Biochemist: The target is the uncharacterized Arabidopsis thaliana protein At4g26485.

Target sequence: MEISEKWIRHYSSTHKILLVGEGNFSFSLCLASAFGSAMNITATSLDSEDELSIKYMDAVDNINILKRYGCDIQHEVDVHTMSFDNSLSLQRYDRIVFNFPHAGSRFFGRELSSRAIESHKELVRGFLENAKEMLEEDGEIHITHKTTYPFSDWGIKKLGKGEGLKLLKKSKFELSHYPGYITKRGSGGRRSDDYFPVGECSTYMFTQS

Starting minibinder: MKFRLDSDFDEFDVLWIIDYILEEYFKKNGLDVDDPSFKEKFDAMLELYKKNGSIDVEEFLLR

Backbone model:
């Protein structure tokens, strides 16, 4: 494989990369396009293949392109159990990435509750708990998350510390650095494919301490 | 920019949209998103949404 190492921001074509929580797979495709290959990329979603085709009009096309790049595509991957999934946990990763974690909600409309907020934080905690078991020795776990109120109160750094991880770096996220990445709503509602604009966000980069 | 929230949004989506609109408002007006008024406006908009099931964000911000 290839000869010349390619980089996009924090990611190298030589990194073994696990992407979790993909919606329309446009972030995975952005990396693959920048590298000219997805041989080292494992891209995953909680959604089944059938759910993806219903929720996102472009997901199937993006996945087909990713497969042509050599990407390992896995469906129905739950971050709470992924470290026990033999298709994923038999190798270690240099980068494990979860952009804009969103747990979904069983409550819609005007019903707002602290339980929904806590379930989003629990999603992050479960991700960190599982991802730390899957890292290469100098690997990093990346979470991209909004940094303004009320999202700033989630305490992403504190959640990582609670799992025995060390925050190496917090880098401002710019969507323009990832050509073709289209952030979608991602919830299980009928508007999952709606474009969701990002605001002030950062990528939190953790390592084993 | 004019947004109308509706019942198809879950509570995470509501928080995200209100936050994004306030970020754009603060940016356009040269205001710091870390200023206490950001949280005050956010909480007020959220309370109106919870009470009415919708909010005209532009109308609120003009008050």
């Amino acid at each position: 494989m290839e000869i010349s190492e390619k980089w996009i921001r924090h990611y190298s074509s030589t990194h073994k990369i696990l992407l979790v929580g993909e919606g329309n797979f446009s972030f995975s495709l952005c990396l693959a396009s920048a590298f000219g290959s997805a041989m080292n990329i494992t891209a995953t979603s909680l959604d089944s293949e059938d759910e993806l085709s219903i929720k996102y009009m472009d997901a199937v096309d993006n996945i087909n392109i990713l497969k042509r790049y050599g990407c390992d595509i896995q469906h129905e991957v739950d971050v709470h159990t992924m470290s026990f999934d033999n298709s994923l946990s038999l190798q270690r990763y240099d980068r494990i990435v979860f952009n804009f974690p969103h747990a979904g909600s069983r409550f819609f409309g005007r019903e707002l509750s602290s339980r929904a907020i806590e379930s989003h934080k629990e999603l992050v905690r479960g991700f960190l708990e599982n991802a730390k078991e899957m890292l290469e020795e100098d690997g990093e776990i990346h979470i991209t998350h909004k940094t303004t109120y009320p999202f700033s109160d989630w305490g992403i750094k504190k959640l990582g510390k609670g799992e025995g991880l060390k925050l190496l770096k917090k880098s401002k996220f710019e969507l323009s650095h990832y050509p073709g990445y289209i952030t979608k709503r991602g919830s299980g509602g009928r508007r999952s494919d709606d474009y969701f604009p990002v605001g002030e966000c950062s990528t939190y980069m953790f390592t084993q301490s | 920019m004019k947004f109308r929230l509706d019942s198809d949004f879950d509570e995470f989506d509501v928080l995200w949209i209100i936050d994004y609109i306030l970020e754009e408002y603060f940016k356009k007006n040269g205001l710091d998103v870390d200023d206490p008024s950001f949280k005050e406006k956010f909480d007020a908009m959220l309370e109106l949404y919870k009470k009415n099931g919708s909010i005209d964000v532009e109308e609120f911000l003009l008050r």

Structural biologist: All the structures here, and the binding outcomes drawn from them, are computed rather than measured.

Biochemist: Binder D6, D8 and D13 form salt bridges among target R185, R190 and R191, while F42 rests on target Y149 and P150. What do D6->Q, D8->W, D13->M and F42->K mean for predicted binding?

Structural biologist: It becomes far weaker in the model, with no reliable pose. Removing acids that face an arginine cluster is probably costly, though F42->K may contribute.

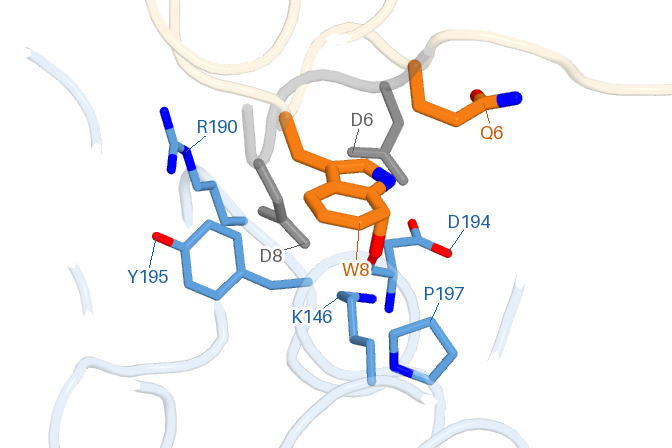
D8->W and D6->Q near target R190 and D194, with the old binder overlaid on the new pose, old side chains gray, new ones orange and target residues blue. Throughout, dashed lines are the polar contacts of just the one model drawn; the description keeps to bonds found in a majority of the models.

Biochemist: Binder E11 touches target L112 and A116, and D34 has no steady contact. Do E11->L and D34->K give stronger predicted binding than the start?

Structural biologist: Yes, slightly, and this variant becomes the reference, the design to build on. L11 also reaches target I117. Leucine plausibly suits that nonpolar patch, but neither mutation is isolated.

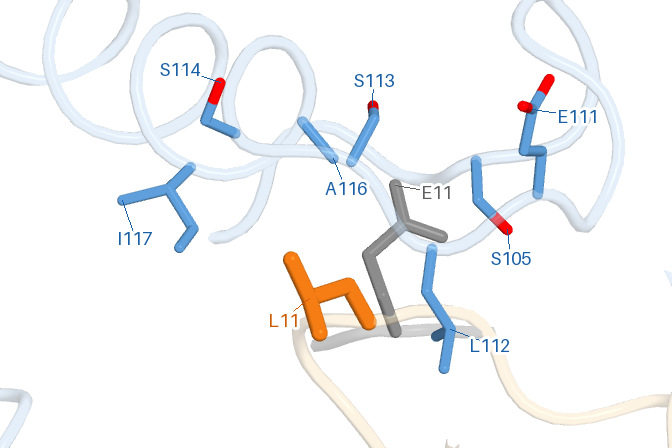
E11->L beside target L112, A116 and I117.

Biochemist: Binder F9 meets target R185 and R191, F12 sits among target H102, H120, F151 and W154, and F38 touches target Y149. Would F9->M, F12->Y and F38->Y loosen the modelled grip?

Structural biologist: No, it stays about the same, so the reference stands. Y12 adds a hydrogen bond to the target's P101 backbone, perhaps offset by M9 and Y38 making only glancing contact.

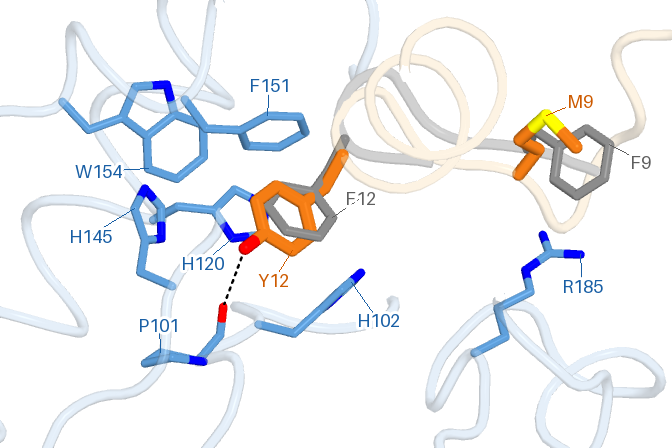
F12->Y and F9->M with target P101, H102, W154 and R185.

Biochemist: Binder W16 lies against target F100, K146, F196 and V198 and hydrogen-bonds to the P197 backbone. F42 covers target Y149 and P150, and K50 grazes target L112. Tell me what W16->R, F42->I and K50->W do to affinity.

Structural biologist: They lower predicted affinity. R16 contacts target F151, F196 and the R185 backbone, I42 loses P150, and W50 reaches target G109, R110 and S113. Arginine may fit poorly in tryptophan's largely nonpolar site.

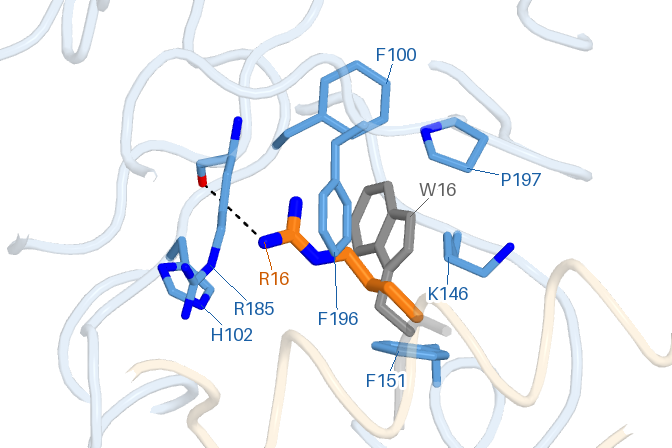
W16->R among target F100, F151, R185 and F196.

Biochemist: Binder D8 bonds through its backbone to target R185, which F9 also touches. What follows from D8->E and F9->M, plus W16->M in that nonpolar site?

Structural biologist: Predicted binding weakens. E8 moves to target F108, M9 keeps R191, and M16 touches K146, F151 and F196. Binder D13 loses its R185 salt bridge, which may matter, but the cause is not isolated.

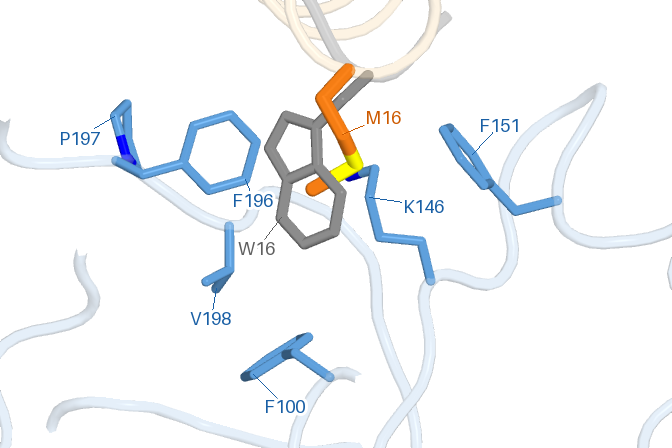
W16->M near target F100, K146, F151 and F196.

Biochemist: Binder D19 pairs with target K146, hydrogen-bonds to T148 and touches F151. Does D19->T, with F12->Y in the aromatic pocket, strengthen binding?

Structural biologist: No, predicted binding roughly matches the reference. Y12 keeps the same neighbours and T19 simply leans on K146, suggesting that this salt bridge is dispensable.

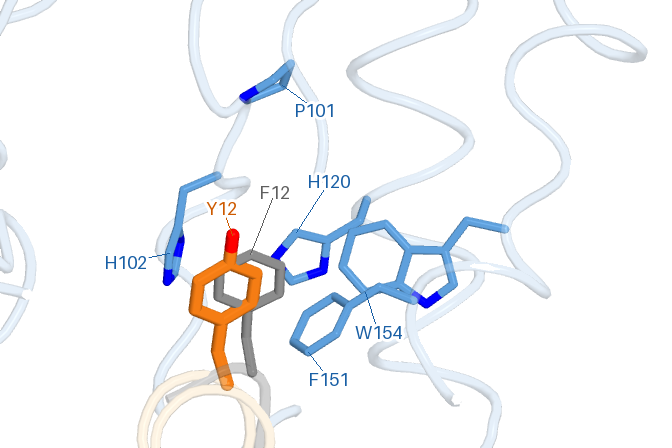
F12->Y among target H102, H120, F151 and W154.

Biochemist: Binder I17, on the first helix, touches target F196. Would I17->D, with F12->Y in the pocket and F38->Y beside target Y149, cost any grip?

Structural biologist: No, the predicted grip tightens, and this becomes the reference. The pose shifts: D17 forms salt bridges with target R185 and R191, Y12 hydrogen-bonds to target W154, and Y38 meets target T148. Both tyrosines appear in an earlier neutral variant, so the added acid may be helping, at least in this combination.

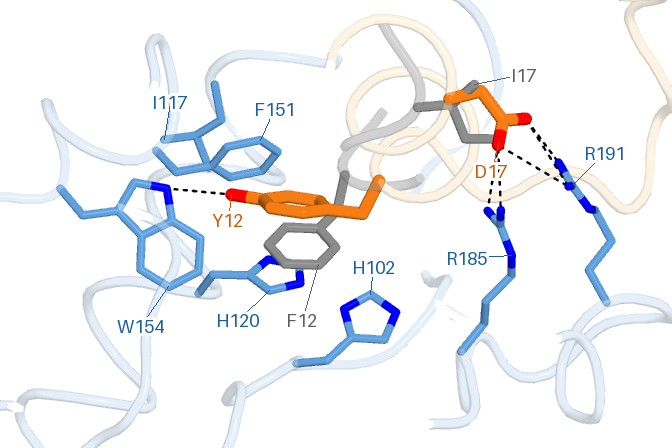
F12->Y and I17->D with target W154, R185 and R191.

Biochemist: Binder D8 now pairs with target R190, while E23 pairs with target K146 and bonds to the E200 backbone. How do D8->E, E23->R and, beside target T148, Y38->D affect affinity?

Structural biologist: Computed affinity falls sharply, and no dependable pose emerges. Arginine facing K146 could be repelled, though the other mutations may share the blame.

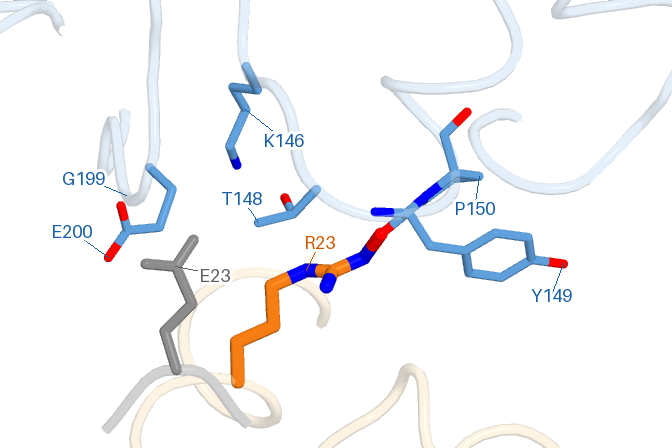
E23->R near target K146, T148 and E200.

Biochemist: Binder D10 contacts target S105 and S187, W16 meets target H102, F151, R185 and F196, D19 pairs with target K146, and K50 touches target R110. What consequence do D10->S, W16->M, D19->T and K50->E have?

Structural biologist: Essentially none for predicted binding. S10 makes only light contact, M16 touches target K146, F151 and F196, T19 keeps F151, and E50 bonds to the target backbone at G109 and R110. Methionine seems an adequate nonpolar substitute here.

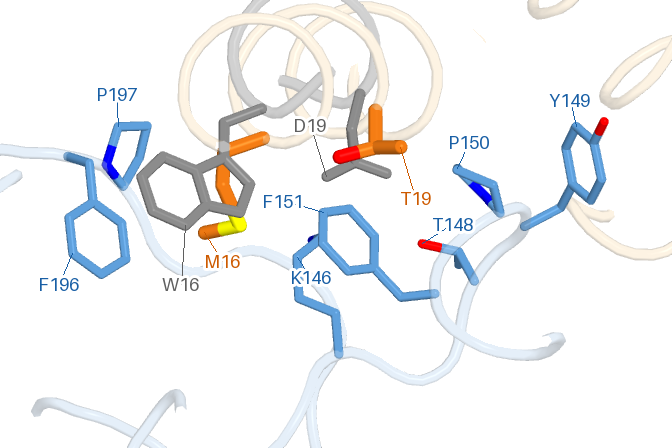
W16->M and D19->T with target K146, F151 and F196.

Biochemist: Binder S7 and G53 are loop residues without steady contacts, and L15 touches target F151. Do S7->V, L15->M and G53->W improve on the reference?

Structural biologist: No, modelled binding weakens. V7 reaches target F108 and G109, M15 adds P150, and W53 meets R110. These added contacts do not explain the decline.

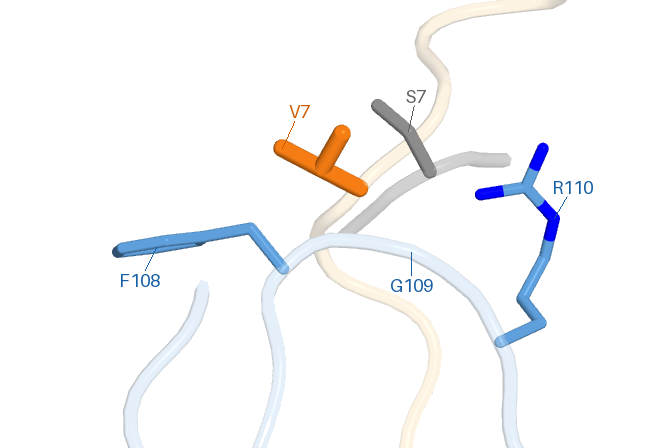
S7->V beside target F108, G109 and R110.

Biochemist: Binder D10 hydrogen-bonds to target S105, D17 pairs with target R185 and R191, and D43 bonds to target Y149. Would a variant with D10->N, D17->A and D43->M lose grip?

Structural biologist: Yes, its predicted grip loosens greatly. In a shifted pose, N10 contacts target F108 and S187, A17 has no steady partner, and M43 touches Y149 without the hydrogen bond. Losing several acids together may be too much for this basic surface.

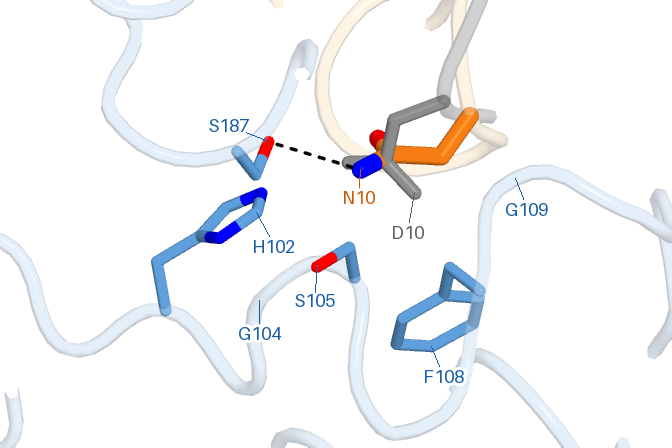
D10->N near target S105, F108 and S187.

Biochemist: Binder D6 pairs with target R190, D17 with target R185 and R191, and Y20 rests on target P197. What do D6->W, D17->Y and Y20->L do to affinity?

Structural biologist: They lower it in the prediction. The pose moves, with W6 on target R191, Y17 on F196 and L20 still on P197. Aromatic packing apparently fails to repay the lost salt bridges.

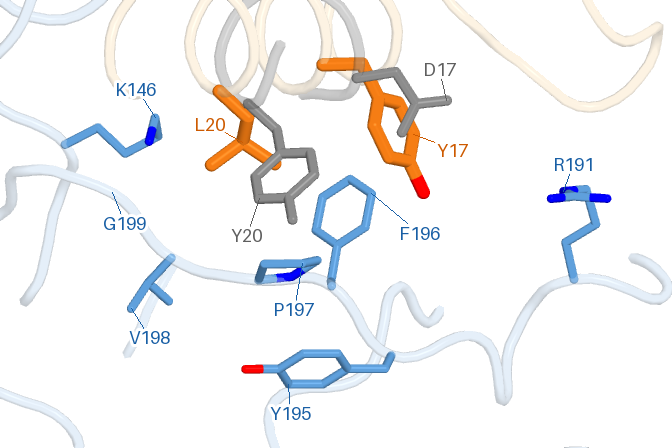
D17->Y and Y20->L with target R191, F196 and P197.

Biochemist: Binder D13 pairs with target R185 and hydrogen-bonds to S187, while K50 touches target R110. What happens to binding with D13->G and K50->E?

Structural biologist: It is predicted to weaken. G13 only brushes R185, and E50 touches target R110 and L112. K50->E also occurs in a neutral variant, so suspicion falls on glycine, which removes the charge and may destabilize the helix.

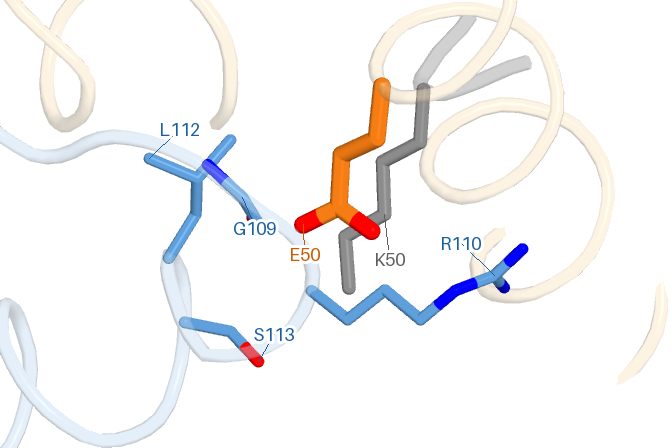
K50->E beside target R110 and L112.

Biochemist: Neither S7 nor L48 of the binder steadily touches the target. Do S7->R and L48->E bring stronger binding?

Structural biologist: No, computed binding is about level with the reference. R7 skims target F108 and E48 has no steady contact, consistent with peripheral positions.

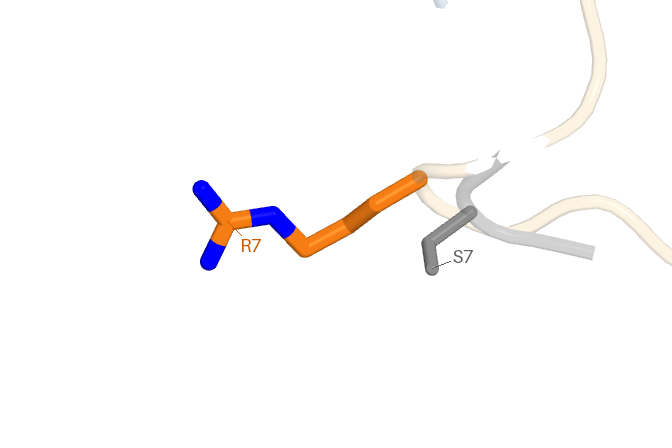
S7->R, with no target residue close enough to draw.

Biochemist: Binder W16 lies on target F151 and F196, D17 pairs with target R185 and R191, and D19 with target K146. Would W16->M, D17->I and D19->S weaken the hold?

Structural biologist: No, the predicted hold is about the same. The pose shifts, M16 keeps F151 and F196, I17 grazes F196, and S19 hydrogen-bonds to target K146 and T148. New contacts from binder S7 and D8 to target R110 may compensate, so D17 is not always required.

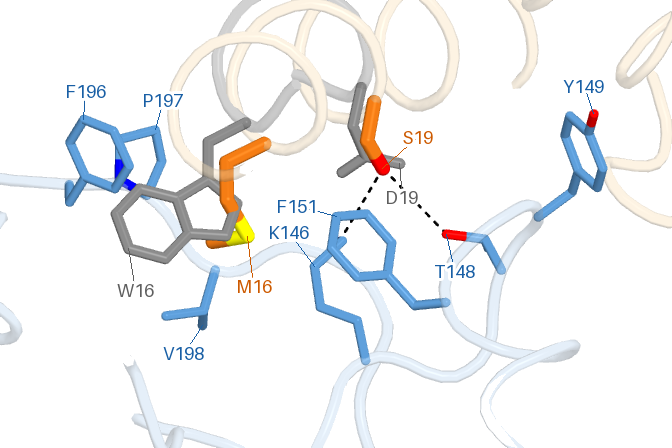
W16->M and D19->S with target K146, T148, F151 and F196.

Biochemist: Binder E23 engages target K146, T148, G199 and E200, whereas S7 and K51 lack steady partners. Tell me how S7->Y, E23->D and K51->D change affinity.

Structural biologist: Expected affinity drops greatly. Y7 reaches target R106 and F108, and D51 stays unengaged. D23 loses the K146 salt bridge and E200 backbone bond, yet remains near E200's negative charge. Aspartate is probably too short.

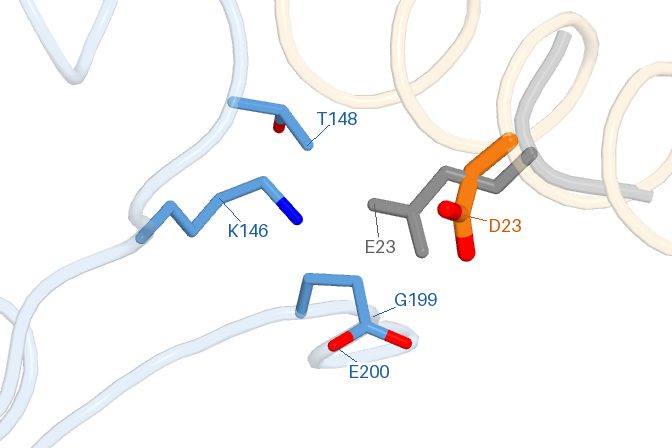
E23->D near target K146, T148, G199 and E200.

Biochemist: What results from S7->R, at that free loop position, with D10->S, where the binder's acid contacts target S105 and S187?

Structural biologist: Predicted binding becomes slightly weaker. R7 brushes target R106 and S10 still bonds to S105. Binder D8 loses its salt bridge to target R190, though a neutral variant loses that too, so the cause is unclear.

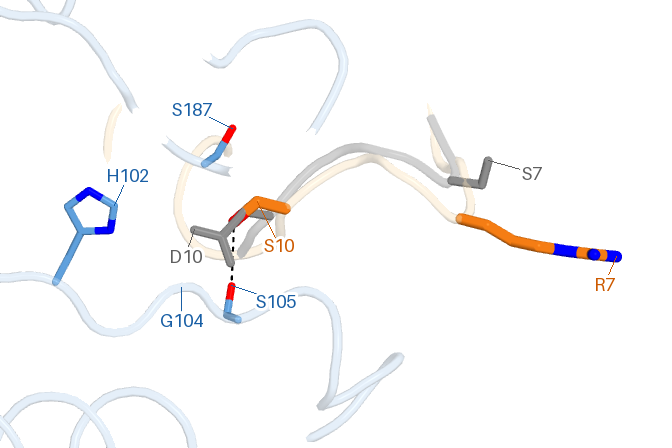
D10->S and S7->R with target S105 and S187.

Biochemist: Binder L15 touches target F151, and D19 engages target K146, T148 and F151. Do L15->Q and D19->T, together with S7->R and D10->S, outdo the reference?

Structural biologist: Yes, stronger binding is predicted, and this becomes the reference. In a shifted pose, Q15 lies on target P150 and F151, T19 meets K146 and F151, and binder D8 gains a salt bridge to target R191. R7 has no steady contact and S10 only faint ones. That pair alone is slightly unfavorable, so Q15, T19 or their combination probably makes the difference.

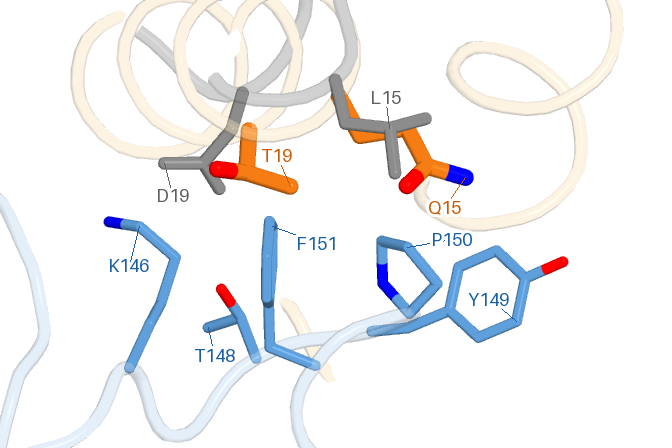
D19->T and L15->Q with target K146, P150 and F151.

Biochemist: Binder D17 now pairs with target R185, T19 touches target K146 and F151, Y38 bonds to the target's Y149 backbone, and N52 is unengaged. Would D17->I, T19->S, Y38->F and N52->E loosen the grip?

Structural biologist: Yes, the modelled grip loosens. I17 rests on target F196 and P197, S19 bonds to T148 and the Y149 backbone, F38 touches both of those residues, and E52 stays free. Losing the salt bridge and the tyrosine's hydrogen bond together may be responsible.

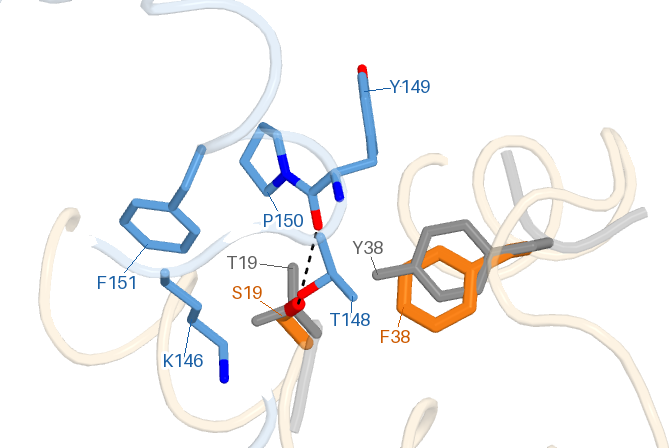
T19->S and Y38->F near target K146, T148 and Y149.

Biochemist: Which design comes out best overall?

Structural biologist: The one carrying S7->R, D10->S, E11->L, F12->Y, L15->Q, I17->D, D19->T, D34->K and F38->Y. It has a confidently modelled interface and is predicted to bind far better than the start.

Final sequence: MKFRLDRDFSLYDVQWDITYILEEYFKKNGLDVKDPSYKEKFDAMLELYKKNGSIDVEEFLLR

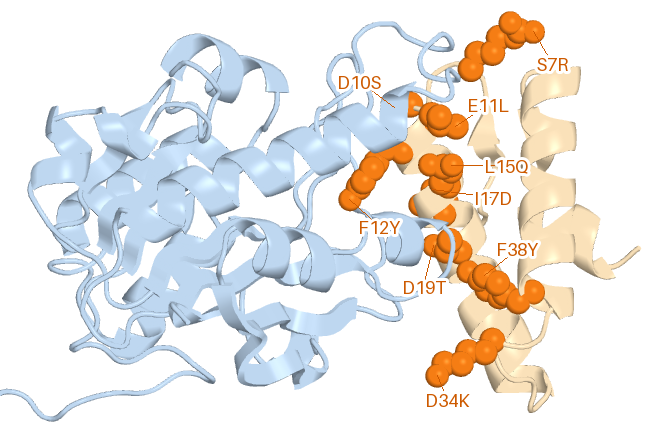
The final complex, with the target pale blue, the binder pale orange and side chains that differ from the start as orange spheres.

Biochemist: What does this target want from a binder?

Structural biologist: The predictions favor acids around a nonpolar core. Binder D6, D8, D13 and D17 face target R185, R190 and R191, though D17 is sometimes replaceable. Position 23 appears to need glutamate's charge and reach to engage target K146 and the E200 backbone.

In the core, they favor an aromatic ring at binder position 12, among target H102, H120, F151 and W154, and tryptophan at 16 against target F196, with methionine sometimes tolerated. Binder L11 covers target L112 and Y20 covers target P197. Uncharged, polar Q15 and T19 lie by target F151, while Y38, F42 and D43 on the binder's second helix hold target Y149.

They argue against removing several arginine-facing acids at once, glycine at 13, arginine at 16, and shortening or reversing the charge of E23, although each of these comes with other mutations. Extra bulky contacts at the edges are no guarantee of better predicted binding.